The surface this nanobody covers is mostly helical, with neighboring strand and loop residues, and it mixes charged side chains with exposed leucine. It belongs to an ArnR1-like winged helix-turn-helix domain-containing protein from unclassified Candidatus Bathyarchaeota. Every structure and binding change described here is computed by a model, and none is measured.

Target sequence: MNRLLKLYRWRETCVHRNVSESFPSSSEKRSRIRLCLDVLRTISRGVAKPTNIMYRSNLSWGTLMRILDLLTEEGLVEFEIIGKRKIYRITRKGLDTLEYYRKIEEIFMSIE

Starting nanobody: EVQLVESGGGLVQAGGSLRLSCVASGITVEDSLLAWYRQPPGNERDWVATIYRTYIDYADSVKGRFTVSRDNAKNTLYLQMNSLEPEDTATYYCWDLFNRIWGQGTLVTVSS

Co-folded model of the target and the binder:
């Protein structure tokens, strides 16, 4: 899968699945992408338990679980089950994604 | 086996500088997700900084004062700490997220 198609699928997953009943505005789309990236960054910092991720991300449980499912589906995070709890960590694909978005953000920061 | 060995800790006066080193074996620092954590006396470990390839992230409390870097030839991660304050007093740890390996830590004491 080429990089452009992969990026398109990732954006569609994070943006559209969070607001399936309506077309979000452009500022709402940026907020949802930012939210998914914030969760990914939190996990990249070693925050592994969903309750701790929820606290650091200031999200509802339902919203967090949807984001974690999307990130897992795209291979950006993975989990293992210890007892009855899922313990998350970022994958190399997830780290590559953070690096890619950081480079894109740097290019466009100077526009504002 | 994977090992991380921190060094460079010591006693320094407020306003001073110190450089910590984390020598790695069993991994390549260039391709790893590495982080600095610190544990103030009587407290939990706090995230300080993360580095993965060109992606670098800092805790707000150290941004602008601390700089993380690598020497790939020596397989070593560095933390340059400037403008040190007594609140920076802690045991500093190097962390490999993928292998979940901590170093033994190096103590930094900042006196007023």
């Amino acid at each position: 899968m080429n990089r452009l198609l992969k990026l398109y699928r990732w954006r569609e997953t994070c943006v559209h699945r969070n607001v399936s009943e309506s077309f979000p505005s452009s500022s709402e789309k940026r907020s949802r992408i930012r939210l998914c990236l914030d969760v990914l960054r939190t996990i990249s910092r070693g925050v592994a338990k969903p309750t701790n991720i929820m606290y650091r991300s200031n999200l509802s449980w339902g919203t967090l679980m949807r984001i974690l499912d999307l990130l897992t589906e795209e291979g950006l995070v993975e989990f293992e089950i210890i007892g009855k709890r899922k313990i998350y960590r970022i994958t190399r694909k997830g780290l590559d994604t953070l690096e890619y978005y950081r480079k894109i953000e740097e290019i466009f920061m100077s526009i504002e | 086996e994977v090992q991380l060995v921190e060094s460079g800790g010591g006693l320094v006066q407020a306003g001073g500088s110190l450089r910590l080193s984390c020598v790695a074996s069993g991994i390549t620092v260039e391709d790893s997700l590495l982080a600095w954590y610190r544990q103030p006396p009587g407290n939990e470990r706090d995230w300080v900084a993360t580095i993965y390839r060109t992606y670098i992230d800092y805790a707000d409390s150290v941004k602008g004062r601390f700089t993380v870097s690598r020497d790939n030839a020596k397989n070593t991660l560095y933390l340059q700490m400037n403008s040190l304050e007594p609140e920076d007093t802690a045991t500093y740890y190097c962390w490999d997220l993928f292998n979940r390996i901590w170093g033994q830590g190096t103590l930094v004491t900042v006196s007023s």

Numbering runs sequentially along each chain, without an antibody scheme. Each round makes replacements in the binder and is compared with the working design, the best one so far.

What does D57L do in CDR2, where the binder's Asp57 forms a salt bridge with target Arg45?

Prediction: The variant scores far below the working design, and the model cannot place it reliably. Leucine is about the size of aspartate but uncharged, so the loss of a partner for Arg45 is the likely cause.

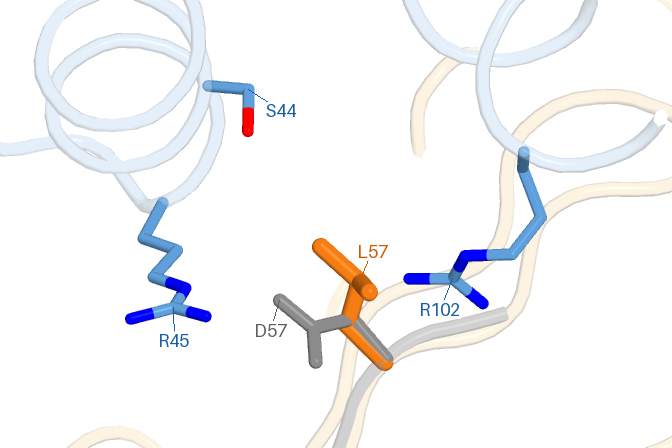
D57L laid onto the earlier design's pose, with the old side chain gray, the new one orange and target Ser44, Arg45 and Arg102 blue. Only one of the repeated predictions is pictured each time, with dashes for its possible hydrogen bonds; a bond that most other predictions lack is treated as absent in the text.

How does T54Y fare in CDR2, where Thr54 hydrogen-bonds to target Glu99 through both backbone and side chain?

Prediction: Binding is predicted to weaken. Tyr54 keeps the backbone bond and lies against target Glu99 and Lys103, but the side-chain bond disappears. Tyrosine's hydroxyl probably sits too far out to replace threonine's.

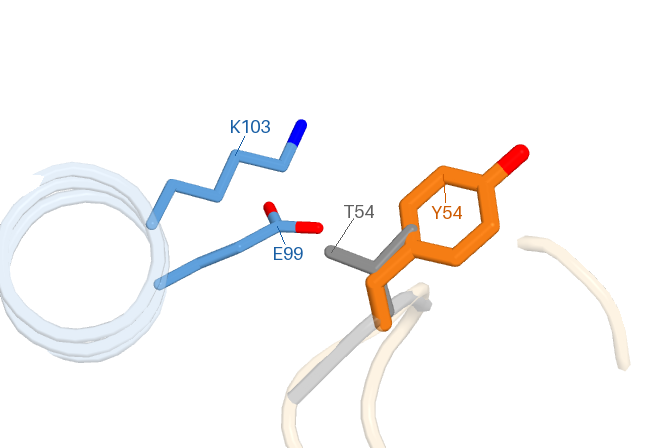
T54Y with target Glu99 and Lys103.

What follows from R53Y, given that CDR2's Arg53 pairs with target Asp96 and rests against Glu99?

Prediction: The score falls far below the working design's, and no dependable pose emerges. These acidic target residues seem to favor a positive charge, which tyrosine lacks.

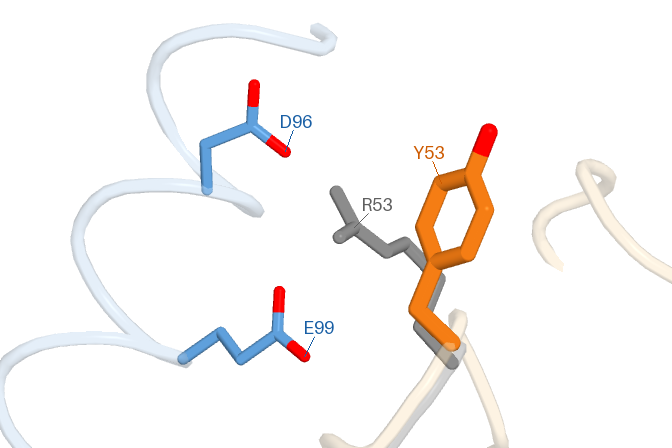
R53Y with target Asp96 and Glu99.

What about F98E in CDR3, where Phe98 lies against target Thr91, Arg92 and Leu95?

Prediction: This scores above the working design and takes its place. Glu98 gives up Thr91 and Leu95 but stays against Arg92 and forms a salt bridge with it. The binder's Asp31 also pairs with Arg92, while its Tyr52 gains contact with Arg92 and its Tyr55 with Leu95. Charge pairing around the arginine plausibly outweighs the lost ring.

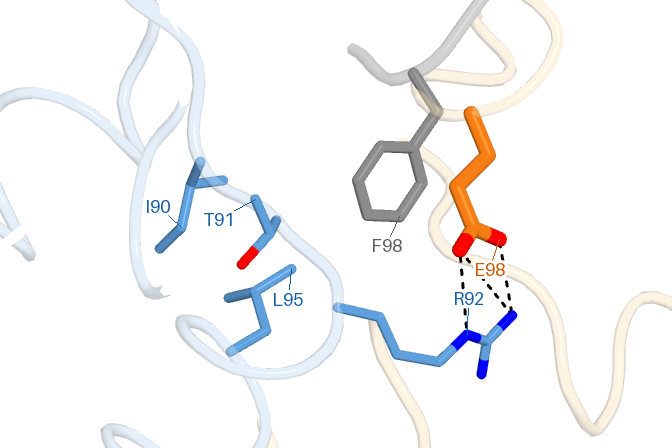
F98E with target Ile90, Thr91, Arg92 and Leu95.

How does T54S compare, with Thr54 bonded to target Glu99 and now also touching Lys103?

Prediction: The score is about level, and threonine stays. Ser54 keeps the hydrogen bonds to Glu99 and loses the Lys103 contact, suggesting that the short reach to a hydroxyl matters more than the methyl group.

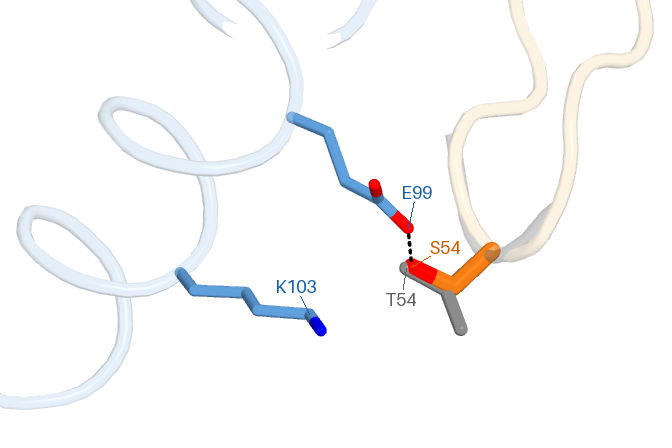
T54S with target Glu99 and Lys103.

What does L97F do in CDR3, where Leu97 only grazes target Arg89 and Ile90?

Prediction: It is predicted to weaken binding greatly. Phe97 merely brushes those residues and target Ser44, and the binder's Thr50 gains a hydrogen bond to the Ser44 backbone. These contacts do not explain the drop.

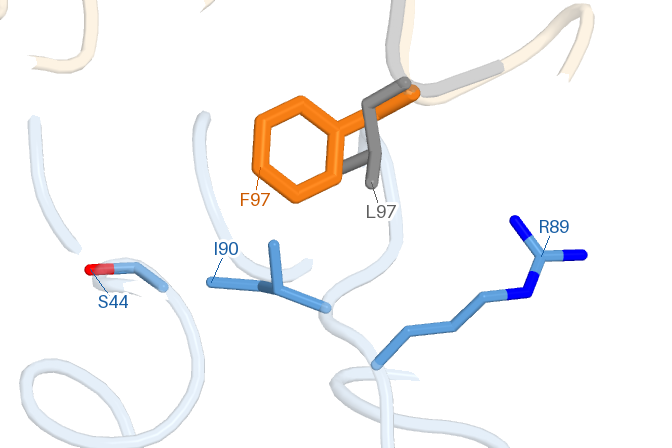
L97F with target Ser44, Arg89 and Ile90.

What happens with Y52N in CDR2, where Tyr52 hydrogen-bonds to target Arg92 and Asp96 and presses against both, as well as Leu95?

Prediction: The variant scores far below the working design, with its placement uncertain. Asparagine can form hydrogen bonds, but probably lacks the reach and broad face to engage this stretch of helix.

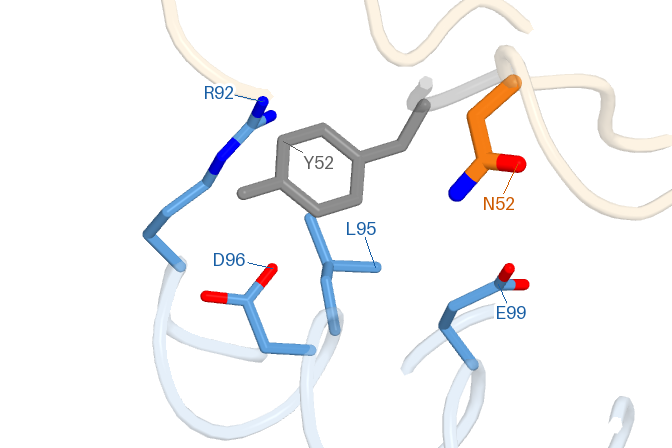
Y52N with target Arg92, Leu95, Asp96 and Glu99.

And Y52E, replacing the same tyrosine against target Arg92, Leu95 and Asp96?

Prediction: Again the predicted loss of binding is large, and no trustworthy pose results. Glutamate might pair with Arg92, but it removes the ring and would bring negative charge near Asp96.

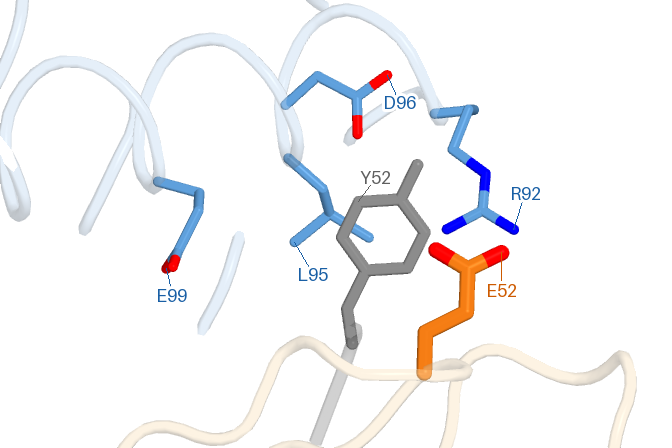
Y52E with target Arg92, Leu95, Asp96 and Glu99.

How does Y55I fare in CDR2, where Tyr55 lies across target Leu95, Leu98, Glu99 and Arg102?

Prediction: It scores far below the working design, and the model settles on no clear arrangement. Short, branched isoleucine may be unable to span a patch that runs from leucines to charged side chains.

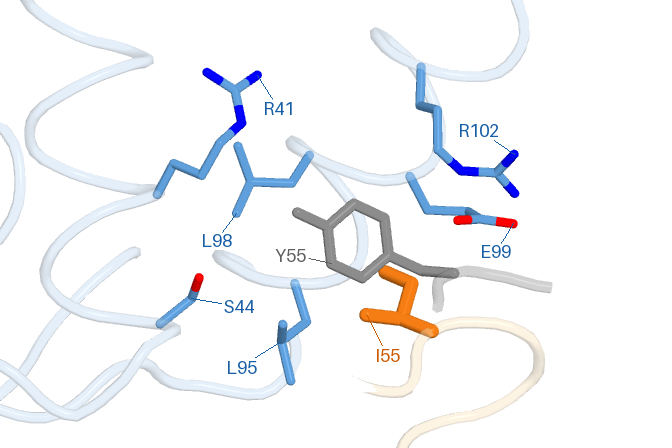
Y55I with target Arg41, Ser44, Leu95, Leu98, Glu99 and Arg102.

What comes of Y52H + T54S + D57A, where Tyr52 engages target Arg92, Leu95 and Asp96, Thr54 meets Glu99 and Lys103, and Asp57 pairs with Arg45?

Prediction: Predicted binding weakens sharply, leaving no reliable pose. Since T54S alone makes little difference, the losses of Tyr52 and Asp57 are the likelier causes, though this round cannot separate them.

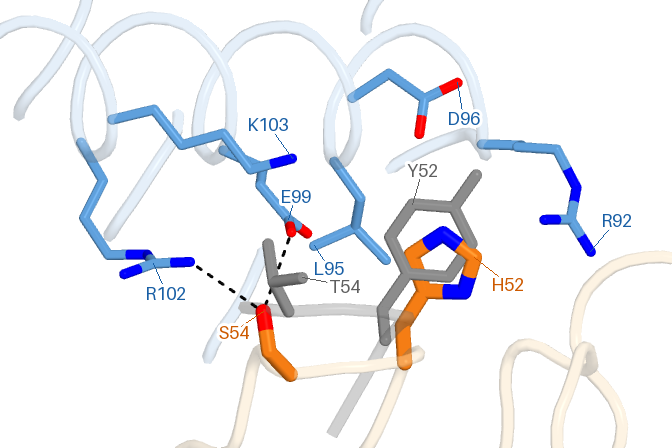
Y52H + T54S with target Arg92, Leu95, Asp96, Glu99, Arg102 and Lys103.

What does Y55F do, removing only the hydroxyl from the ring that covers target Leu95, Leu98, Glu99 and Arg102?

Prediction: The result scores far below the working design. Phe55 keeps the leucines but leaves Glu99 and Arg102. The binder's Tyr52 loses Asp96 and its Thr54 loses the backbone bond to Glu99, although its Trp47 gains contact with target Gly46. Tyr55 shows no hydrogen bond of its own, but its polar tip may help seat CDR2 beside the charged residues.

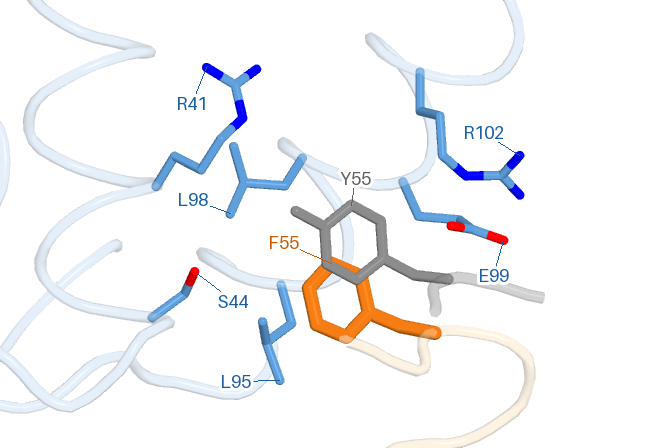
Y55F with target Arg41, Ser44, Leu95, Leu98, Glu99 and Arg102.

What is the effect of L33Y in CDR1, where Leu33 rests on target Leu95?

Prediction: It is predicted to strengthen binding and joins Glu98 in the working design. Tyr33 keeps the Leu95 contact and hydrogen-bonds to the backbone of target Ser44, while the binder's Tyr55 comes off Leu95. The gain probably comes from one side chain both covering the leucine and reaching a polar partner.

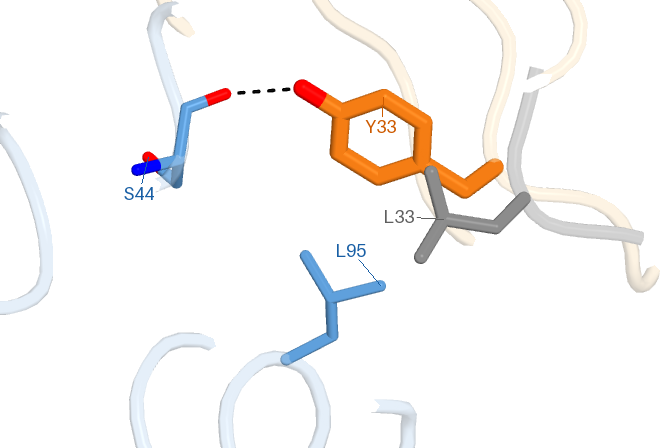
L33Y with target Ser44 and Leu95.

How does R53F compare, now that Arg53 forms salt bridges with target Asp96 and Glu99?

Prediction: It scores far below the working design. Phe53 lies against Glu99 with no charge to offer; the binder's Asp31 also loses its salt bridge to Arg92, and its Thr54 leaves Lys103. As with tyrosine here, a ring appears to be a poor substitute for charge pairing.

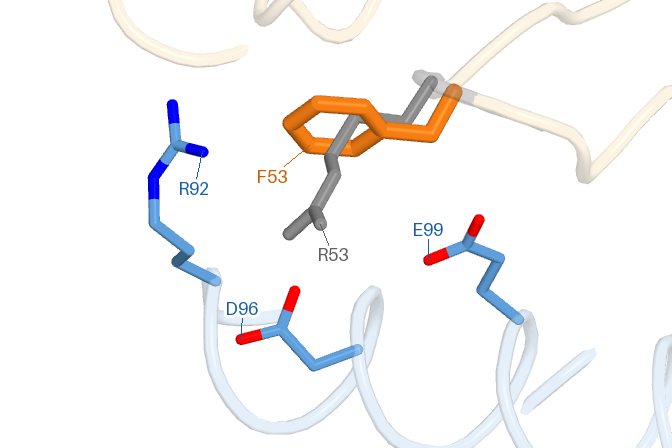
R53F with target Arg92, Asp96 and Glu99.

What does T54S do alongside Tyr33, with Thr54 still bonded to target Glu99 and touching Lys103?

Prediction: The score is essentially unchanged, so the working design keeps threonine. Ser54 preserves the hydrogen bonds and nestles against Glu99 instead of Lys103. Either small hydroxyl residue seems adequate.

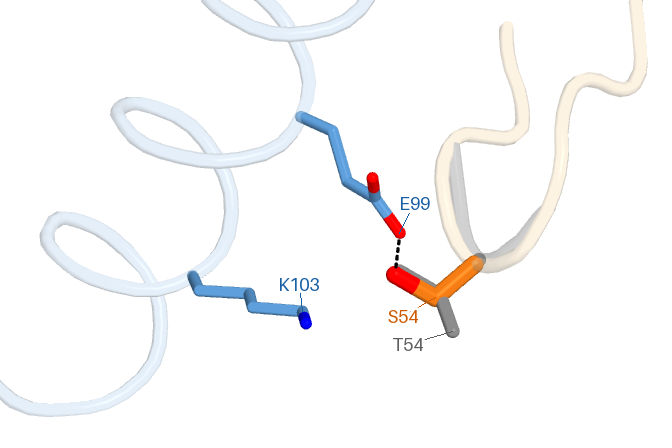
T54S with target Glu99 and Lys103.

What follows from Y52G + D57E + L97G, where Tyr52 contacts target Arg92, Leu95 and Asp96, Asp57 pairs with Arg45, and Leu97 now rests on Arg89?

Prediction: A large weakening of binding is predicted, and the pose shifts. Glu57 keeps the Arg45 salt bridge, but Gly52 only skims Glu99 and Gly97 has no lasting contact. The binder's Tyr33 trades its Ser44 bond for one to Asp96, and its framework Tyr37 bonds to the Arg45 backbone. Binder Asp31 loses its salt bridge, while Arg53 loses its pairing with Glu99 and approaches the like-charged Arg92. Removing Tyr52 is a plausible cause, but no replacement is isolated.

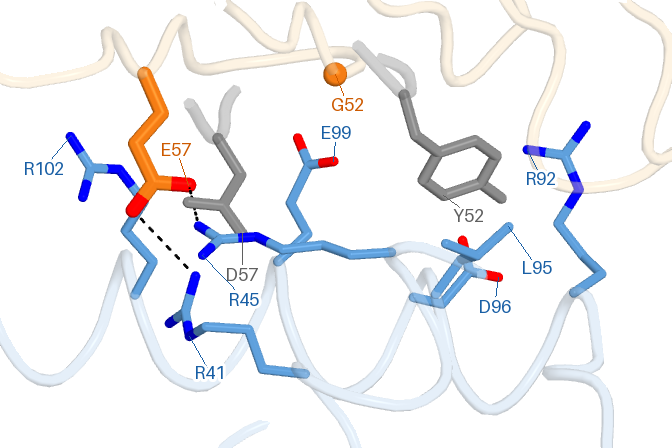
Y52G + D57E with target Arg41, Arg45, Arg92, Leu95, Asp96, Glu99 and Arg102.

What about Y33L + T50L + D57E, where Tyr33 meets target Ser44 and Leu95, CDR2's Thr50 grazes Ser44, and Asp57 pairs with Arg45?

Prediction: The combination scores far below the working design and cannot be positioned with confidence. It undoes the favorable Tyr33, but earlier designs hold a pose with Leu33, so added bulk at position 50 or added length at 57 may contribute.

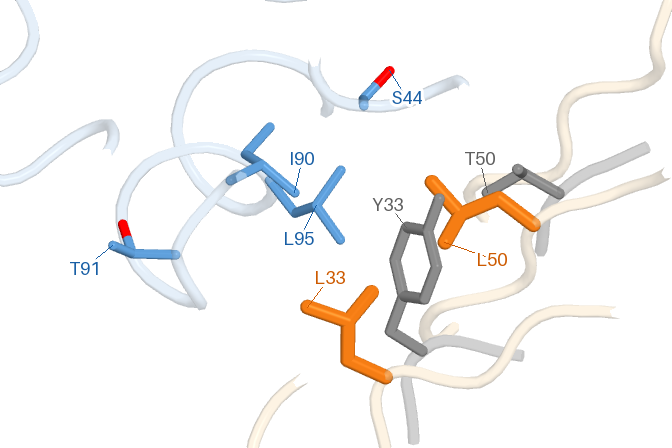
Y33L + T50L with target Ser44, Ile90, Thr91 and Leu95.

How does D31V + Y55H + L97Y fare, where CDR1's Asp31 holds target Arg92 by a backbone bond and a salt bridge, Tyr55 covers Leu98, Glu99 and Arg102, and Leu97 touches Arg89?

Prediction: Its score lands far below the working design's. Val31 keeps only the backbone bond, His55 exchanges broad packing for a backbone bond to Glu99, and Tyr97 moves to Arg45, lying against it and bonding to its backbone. The binder's Tyr33 gains Ile90, but Tyr52 packs less fully and Arg53 loses its Glu99 salt bridge and nears Arg92. The new contacts apparently fail to repay these losses, and no single replacement can be blamed.

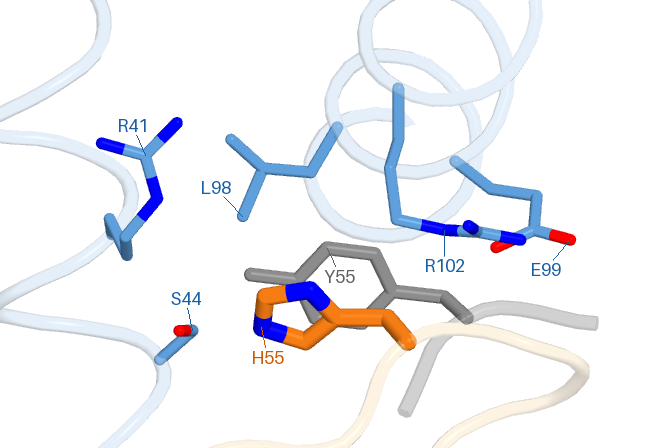
Y55H with target Arg41, Ser44, Leu98, Glu99 and Arg102.

What comes of S32D + T54S + E98F, where CDR1's Ser32 has no persistent target contact, Thr54 meets target Glu99 and Lys103, and Glu98 pairs with Arg92?

Prediction: Together they are predicted to strengthen binding, and all are carried forward. Asp32 makes no lasting contact, Ser54 bonds to and rests on Glu99, and Phe98 lies against Arg92 and Leu95. The binder's Tyr52 no longer packs against Arg92. The contacts do not explain the gain: T54S alone changes little, and Glu98 scores above Phe98 earlier, so the preference at 98 may depend on its surroundings.

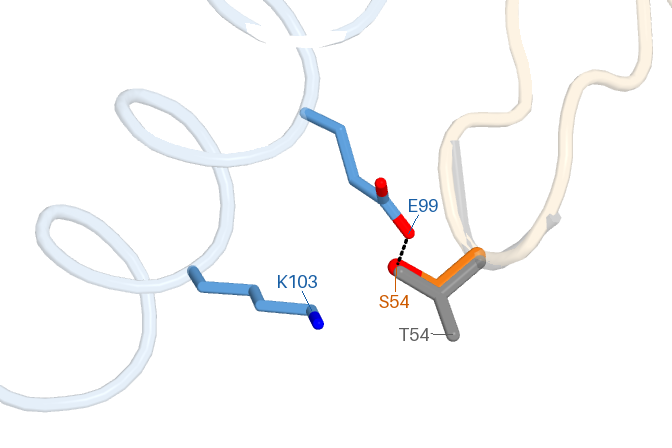
T54S with target Glu99 and Lys103.

That design is the best overall. It differs from the start by S32D + L33Y + T54S, scores far above it, and has a confidently predicted interface.

Final nanobody: EVQLVESGGGLVQAGGSLRLSCVASGITVEDDYLAWYRQPPGNERDWVATIYRSYIDYADSVKGRFTVSRDNAKNTLYLQMNSLEPEDTATYYCWDLFNRIWGQGTLVTVSS

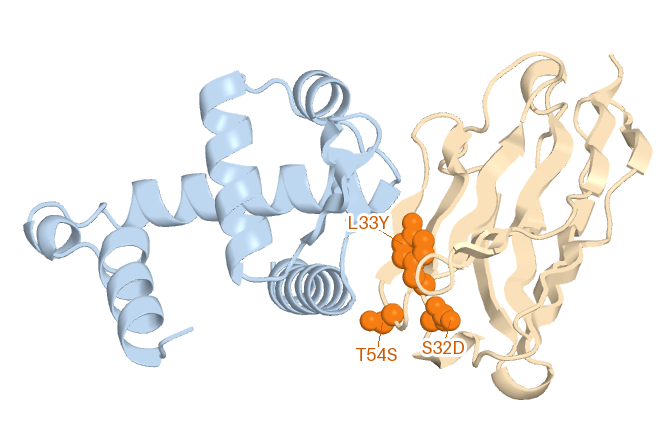
The whole final complex, with the target pale blue, the binder pale orange and side chains that differ from the start as orange spheres.

What, then, does this target want from a binder?

The predictions favor a CDR2 fitted closely to the target helix running from Arg92 to Lys103. Binder position 52 wants tyrosine, to bond with Arg92 and Asp96 while covering Leu95. Position 53 wants arginine's positive charge opposite Asp96, position 54 a serine or threonine for Glu99, and position 55 tyrosine across Leu98, Glu99 and Arg102. An acid at 57, best supported as aspartate, pairs with target Arg45.

Outside CDR2, tyrosine at binder position 33 is favored for linking target Leu95 and Ser44, and position 98 can meet Arg92 with either glutamate or phenylalanine. The best design also uses the backbones of Asp31 and Ile56 to bond with target Arg92 and Arg102, Trp47 against Arg45, and Arg100 paired with Glu80, though none of these is tested alone.

The predictions argue against removing the charge at 53 or 57, replacing Tyr52 or Tyr55, or putting an aromatic ring at 54 or 97. Even the loss of Tyr55's hydroxyl carries a large predicted cost.